The target is the putative ankyrin repeat protein RF_1158 from Rickettsia felis.

Target sequence: MNDPKQIEKLYKLIAAGEGFNPNSPLGSMMVETQALTKKFAVISFFGAVEKRELDMIKTFVEKGEIDINVKNLVPQGLILTRPTTALGIAIAQGNSEEVIKYLLANGADPKLAFDDFKKSANIDGINQLIKIAPDMIACRKKYMNLNN

Starting binder sequence: MSERERAAEAYLRRVRRNLERAAAGGVPEEDMVEYVEVVRRSFRFVFGDELARSLGDEELDEILREVLRARQ

Backbone model:
């Protein structure tokens, strides 16, 4: 059984050796590795979104307890047009209908994708978002008025 | 090389660093073996079965062998 809750319990049991000590060399190593695993699970989650691997996406959200609205860690000087969340990425890359439906059904916030599309002036992304989250029509109207 | 493969290799580099510190800190071999087994399961969860079979399992075994050999 390889879900992250069971893995987390296994870390604690093994680190404990029947007496967990997070300050011992092994205990601190287990704590650090748990944090490492969580960081790389986020990286793999975005990879699964990019590759449209719905089963892996479900596993990360449902078993991995990954925040569905987590922001992608991208170097500052390279983020000119890229969305920061799974929903934004799925919309921008296209051909992701099943992934988009899953993300929305599980709490993906369309405003975060809208904000990214606004920042990059991605009108097509905004129009795509409105098709699947019509609540964003008001946001687009406000955005268009500000840019004249 | 795919982004997932690059991430997996980065993950394994961090694991190697942890094992090197453990060896230097006098952690017993049996505890390092147990740690590798936990990491093996975590790697499979994070990167999937295919990458675990093609990269993770073999590389973790090699890392452990190298770290234990260097400690000697």
């Amino acid at each position: 059984m390889n879900d992250p809750k069971q893995i987390e319990k296994l870390y604690k049991l093994i680190a404990a050796g029947e007496g967990f000590n997070p300050n011992s060399p092994l205990g601190s190593m287990m704590v650090e590795t748990q944090a490492l695993t969580k960081k790389f699970a986020v990286i793999s989650f975005f990879g699964a979104v990019e590759k449209r691997e719905l089963d892996m996406i479900k596993t990360f959200v449902e078993k991995g307890e990954i925040d569905i609205n987590v922001k992608n860690l991208v170097p500052q000087g390279l983020i000119l047009t890229r969305p920061t969340t799974a929903l934004g990425i799925a919309i921008a890359q296209g051909n992701s209908e099943e992934v988009i439906k899953y993300l929305l059904a599980n709490g993906a916030d369309p405003k975060l994708a809208f904000d990214d599309f606004k920042k990059s002036a991605n009108i097509d992304g905004i129009n795509q978002l409105i098709k699947i989250a019509p609540d964003m029509i008001a946001c687009r109207k406000k955005y268009m008025n500000l840019n004249n | 090389m795919s982004e997932r493969e690059r991430a997996a290799e980065a993950y394994l580099r961090r694991v190697r660093r942890n094992l090197e510190r453990a060896a230097a800190g006098g952690v017993p071999e049996e505890d390092m073996v147990e740690y590798v087994e936990v990491v093996r399961r975590s790697f499979r969860f994070v990167f999937g079965d295919e990458l675990a079979r093609s990269l993770g399992d073999e590389e973790l075994d090699e890392i452990l062998r190298e770290v234990l050999r260097a400690r000697q």

All structures and outcomes here were predicted by computer, and none was measured in an experiment.

## Round 1: Y11->M, R14->F, V27->F

Binder Y11 lay against target L36 and F40 and hydrogen-bonded to T37, while binder R14 touched target L36 and binder V27 met target P25. Replacing them with methionine and two phenylalanines gave a predicted loss, so the starting sequence remained the working design. The mutant could not be placed reliably, leaving the responsible mutation unknown.

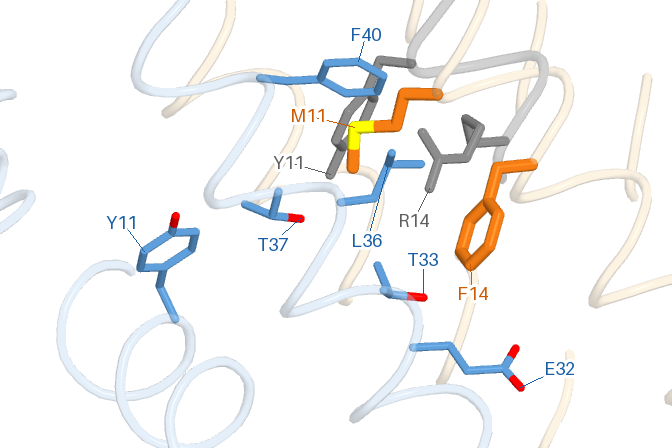
Y11->M and R14->F near target L36, T37 and F40, with old side chains gray, new ones orange and target residues blue. Dashes in these pictures mark polar contacts in a single prediction; a bond that most other predictions lack is treated as absent in the text.

## Round 2: A22->G, F47->R

Binder A22 rested on target M29, and binder F47 on target F40. Glycine and arginine left predicted binding about the same and were not kept. Glycine only grazed M29, but arginine still leaned on F40, suggesting that its long side chain could stand in for a ring.

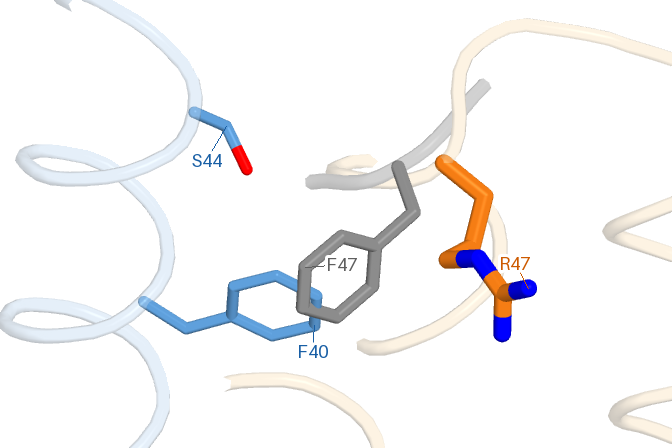
F47->R beside target F40 and S44.

## Round 3: R4->Y

Binder R4, early in helix 1, formed a salt bridge with target E53 near the like-charged target K51. Tyrosine was predicted to diminish binding and was dropped. Its pose was uncertain, but losing the charge pairing with E53 was a plausible cause.

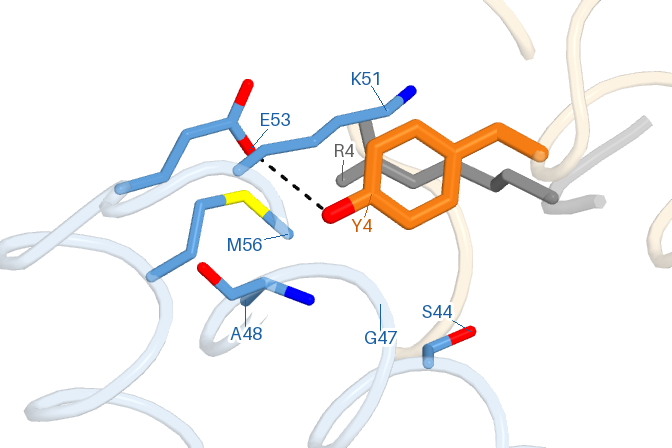
R4->Y near target S44, K51 and E53.

## Round 4: Y11->F

This mutation removed the hydroxyl linking binder Y11 to target T37, retaining the ring that met L36 and F40. A large predicted loss followed, and tyrosine stayed. The missing hydrogen bond may have mattered in this particular sequence, though no dependable pose emerged to support that.

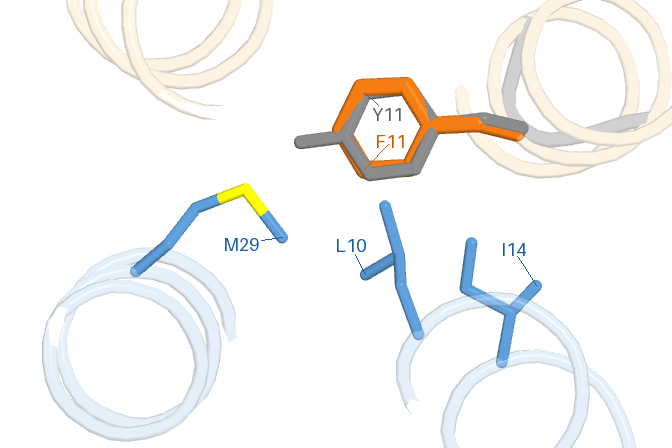
Y11->F with target L10, I14 and M29, the old binder overlaid on the new pose.

## Round 5: N18->A, F45->Y

Binder N18 touched target M29, while binder F45, in helix 2, sat among target P4, T59, F60 and G64. With alanine and tyrosine, the design was expected to be a much stronger binder, and it became the working design.

A18 hardly reached M29, and Y45 lay against target A41, T59 and F60. Alanine may have steadied helix 1, or tyrosine may have suited this partly polar patch better, but neither was tested alone.

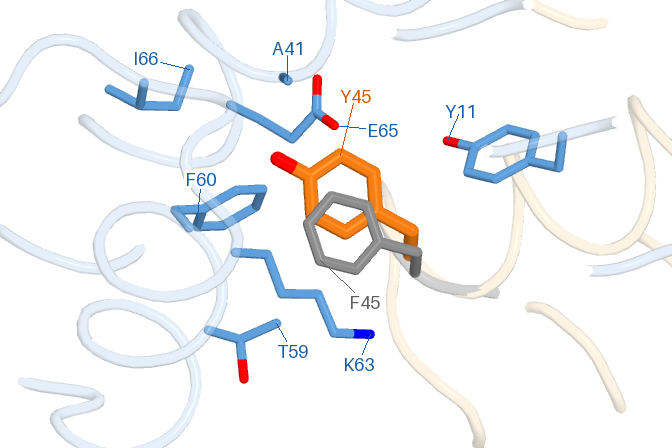
F45->Y among target A41, T59, F60 and K63.

## Round 6: V39->Y, R41->F

In helix 2, binder V39 brushed target T33 and binder R41 rested on target I7. Making both aromatic was predicted to diminish binding sharply, and the pair was discarded. With no reliable placement to inspect, crowding by the new rings was only a guess.

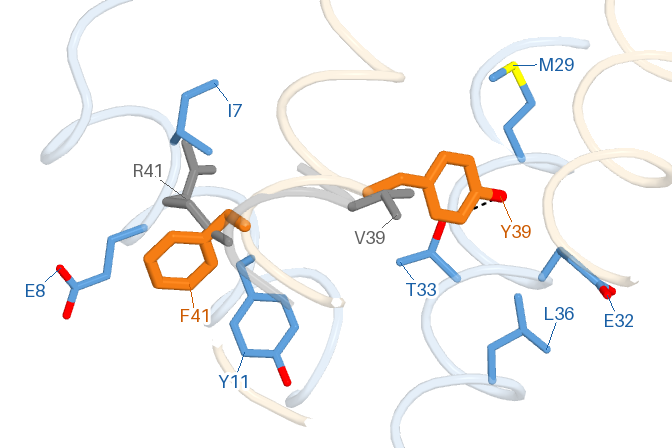
V39->Y and R41->F near target I7, M29 and T33.

## Round 7: Y11->F, V38->T, R41->K

Binder Y11 again gave up the hydroxyl that bonded to target T37, this time alongside mutations at binder V38, which touched the target's own Y11, and binder R41, which touched target I7. Predicted binding held roughly level, and the working design stood.

F11 stayed on target L36 and F40, T38 kept its neighbor, and K41 reached target I7 and L10. Binder S42 gained a hydrogen bond to target T37, perhaps offsetting the one lost.

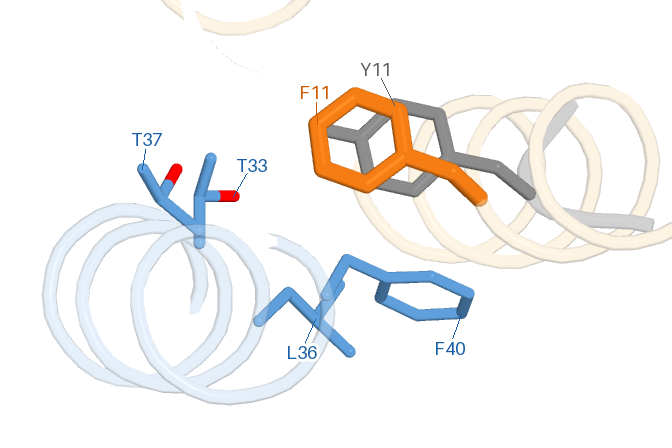
Y11->F beside target L36, T37 and F40.

## Round 8: V15->H, V46->K

Binder V15 had no consistent target partner, whereas binder V46 nestled against target F40 and A41, with a backbone hydrogen bond to S44. Histidine and lysine brought a large predicted loss and were rejected. The complex was too uncertain to interpret. A charge probably suited that nonpolar patch poorly, although H15 could also have disturbed the binder's fold.

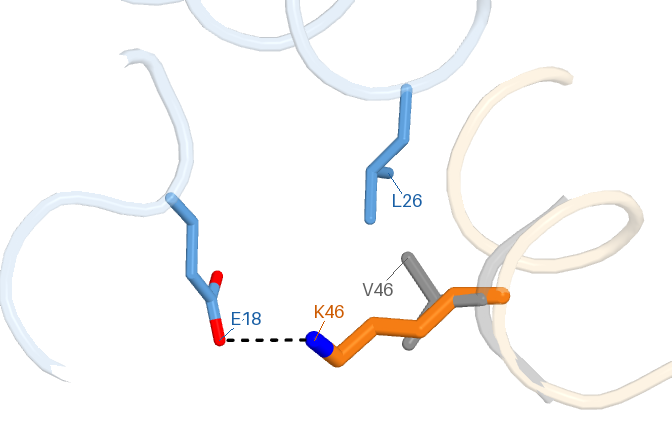
V46->K with target E18 and L26, the old binder overlaid on the new pose.

## Round 9: Y45->K, V46->Q

Binder Y45 covered target A41, T59 and F60, next to binder V46 on target F40 and A41. The lysine and glutamine variant was expected to be a far weaker binder and was set aside. Again no trustworthy pose appeared. Together with round 8, this suggested that the end of helix 2 needed hydrophobic packing.

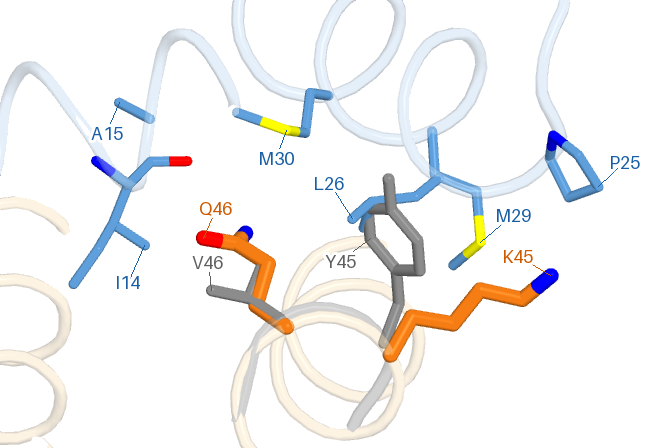
Y45->K and V46->Q with target P25, L26, M29 and M30, the old binder overlaid on the new pose.

## Round 10: Y35->H

Binder Y35, in helix 2, contacted target M29, M30 and T33 and hydrogen-bonded to T33. Histidine was predicted to boost binding and entered the working design. It preserved those interactions, and binder L19 now reached M29 too. The smaller polar ring may have let helix 1 settle closer to that methionine.

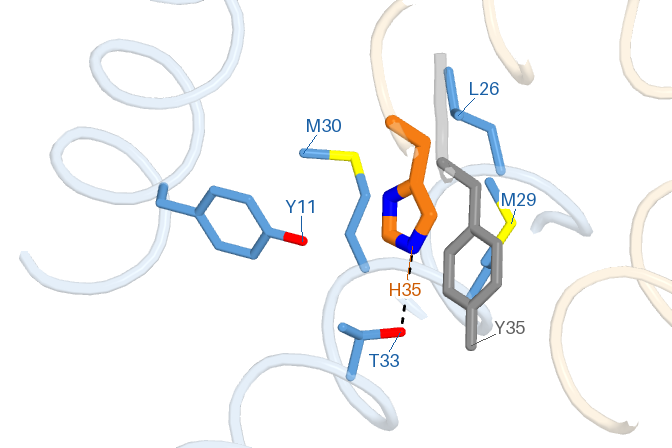
Y35->H among target M29, M30 and T33.

## Round 11: R41->K

Binder R41 by now lay against target P4. Lysine made little predicted difference and was not adopted. It had no lasting target contact, and binder H35 left target M30, while binder P28 and E30 met target N2. Arginine's contact therefore seemed dispensable.

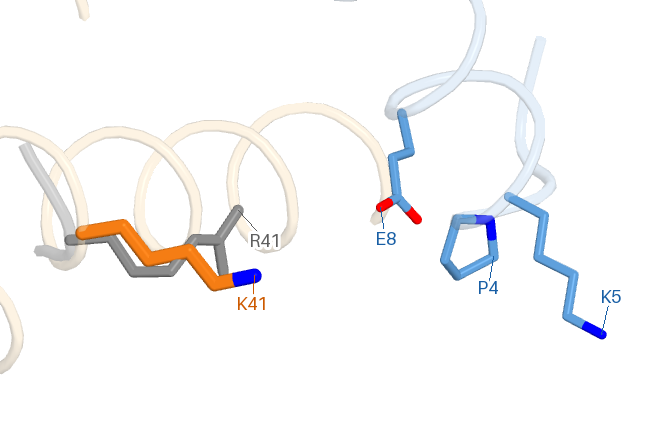
R41->K near target P4, K5 and E8.

## Round 12: E30->H

Binder E30, early in helix 2, had no stable contact with the target. Predicted binding was essentially unchanged with histidine, so glutamate remained. Histidine found no partner either, consistent with a position at the margin of the interface.

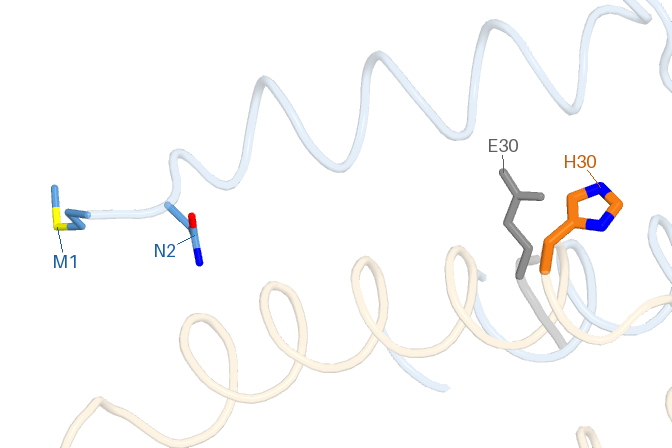
E30->H near target M1 and N2.

## Round 13: A10->E, V38->T, S42->D

Binder A10 touched target F40, binder V38 touched target I7, and binder S42 only skimmed target T37. Together the mutations produced a predicted gain and were carried forward.

E10 stayed on F40, T38 lost regular contact, and D42 both pressed against T37 and hydrogen-bonded to it. Binder A18 and M32 picked up target E32 and M29, respectively, while binder H35 lost its packing against target T33 but kept the hydrogen bond. Aspartate readily accepts a hydrogen bond from threonine, making D42 a plausible contributor, though no variant isolated it.

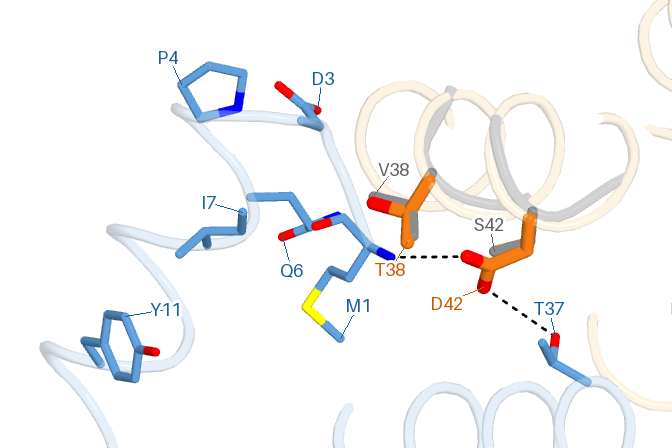
V38->T and S42->D near target I7, Y11 and T37.

## Round 14: Y11->F, D31->A

Binder Y11 still bonded to target T37 between L36 and F40, and binder D31 rested on target L26. The mutations yielded no clear predicted gain or loss and were left out. F11 held L36 and F40, while A31 made only glancing contacts. Binder D42 may have satisfied T37, much as S42 seemed to in round 7.

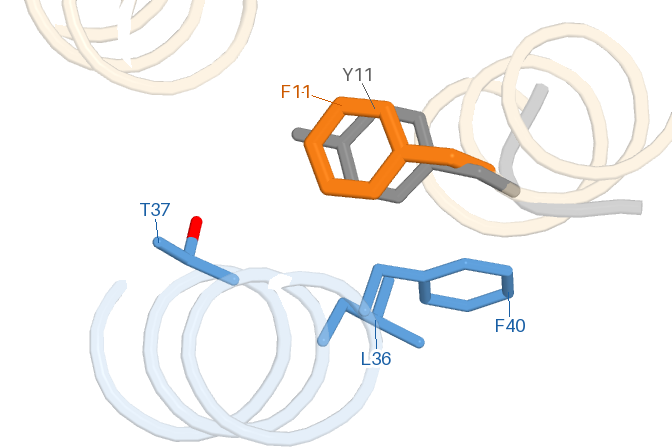
Y11->F alongside target L36, T37 and F40.

## Round 15: H35->Y

Binder H35 sat against target M29 and M30 and hydrogen-bonded to T33. Restoring tyrosine caused a large predicted loss, so histidine was retained.

Tyrosine kept the hydrogen bond but left M30. Binder A18, L19 and V27 parted from target E32, M29 and P25, respectively, although binder E34 gained target L10 and I14. The larger ring probably shifted how the helices sat, in keeping with round 10.

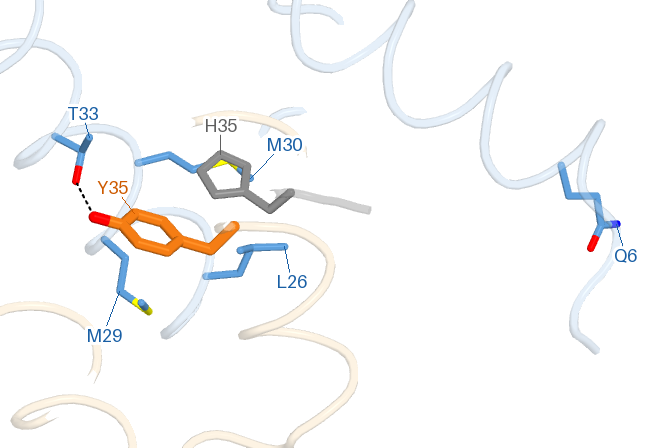
H35->Y near target L26, M29, M30 and T33.

## Round 16: H35->Y, R40->K, E62->R

Tyrosine again replaced binder H35 at target M29, M30 and T33, joined by mutations at binder R40 and, in helix 3, E62, neither of which steadily touched the target. The result was expected to be a much weaker binder and was not kept.

K40 and R62 found no steady partners. Y35 reached M30 this time, yet binder A18 and L19 again lost target E32 and M29. That repetition pointed to displaced helix 1 contacts as the likelier cost of tyrosine.

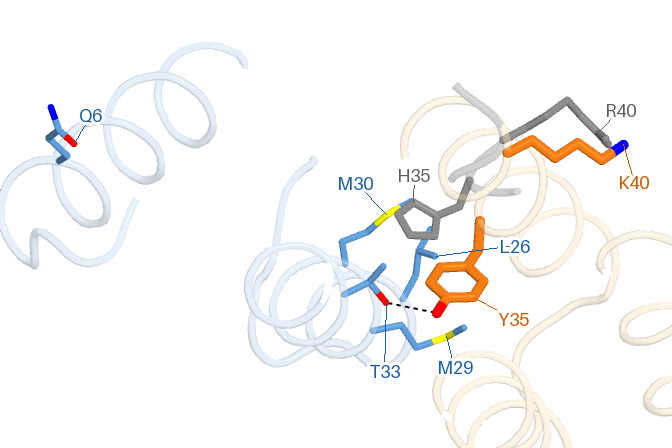
H35->Y and R40->K with target M29, M30 and T33.

## What the predictions favor

The best design came from round 13, with a large predicted gain over the start. It carried A10->E, N18->A, Y35->H, V38->T, S42->D and F45->Y, and its interface was modelled with confidence.

Final binder sequence: MSERERAAEEYLRRVRRALERAAAGGVPEEDMVEHVETVRRDFRYVFGDELARSLGDEELDEILREVLRARQ

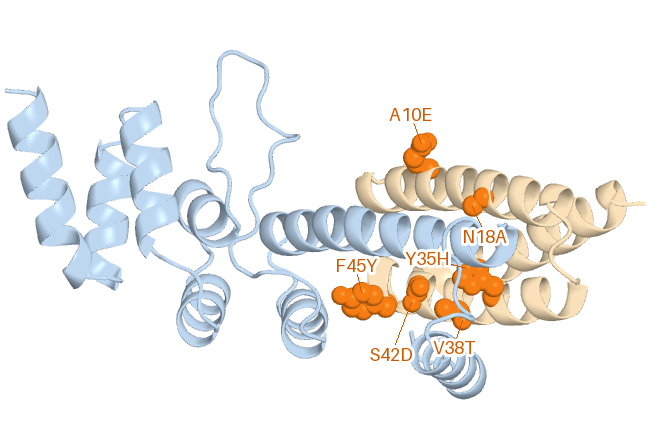
The whole final complex, with the target pale blue, the binder pale orange and side chains that differ from the start as orange spheres.

The predictions favored two binder helices covering the target's helical surface from P25 to S44. Binder Y45 and V46 supplied an aromatic ring against target A41, T59 and F60 and a compact nonpolar side chain against target F40. At binder position 35, histidine was preferred to tyrosine, bonding to target T33 while binder L19, A22 and M32 gathered around target M29.

Binder position 11 suited an aromatic ring on target L36 and F40, and target T37 appeared to need a hydrogen-bond partner from binder position 11 or 42. Binder R4 and R21 formed salt bridges with target E53 and E32, though only R4 was probed. Binder positions 30, 41 and 47 tolerated the polar replacements tried.

The predictions argued against tyrosine at binder position 4 or 35, and against removing the hydroxyl of binder Y11 without another partner for target T37. Less certainly, because the mutations came in pairs, they also disfavored aromatic rings at binder positions 39 and 41 together, and long polar or charged side chains at 45 and 46.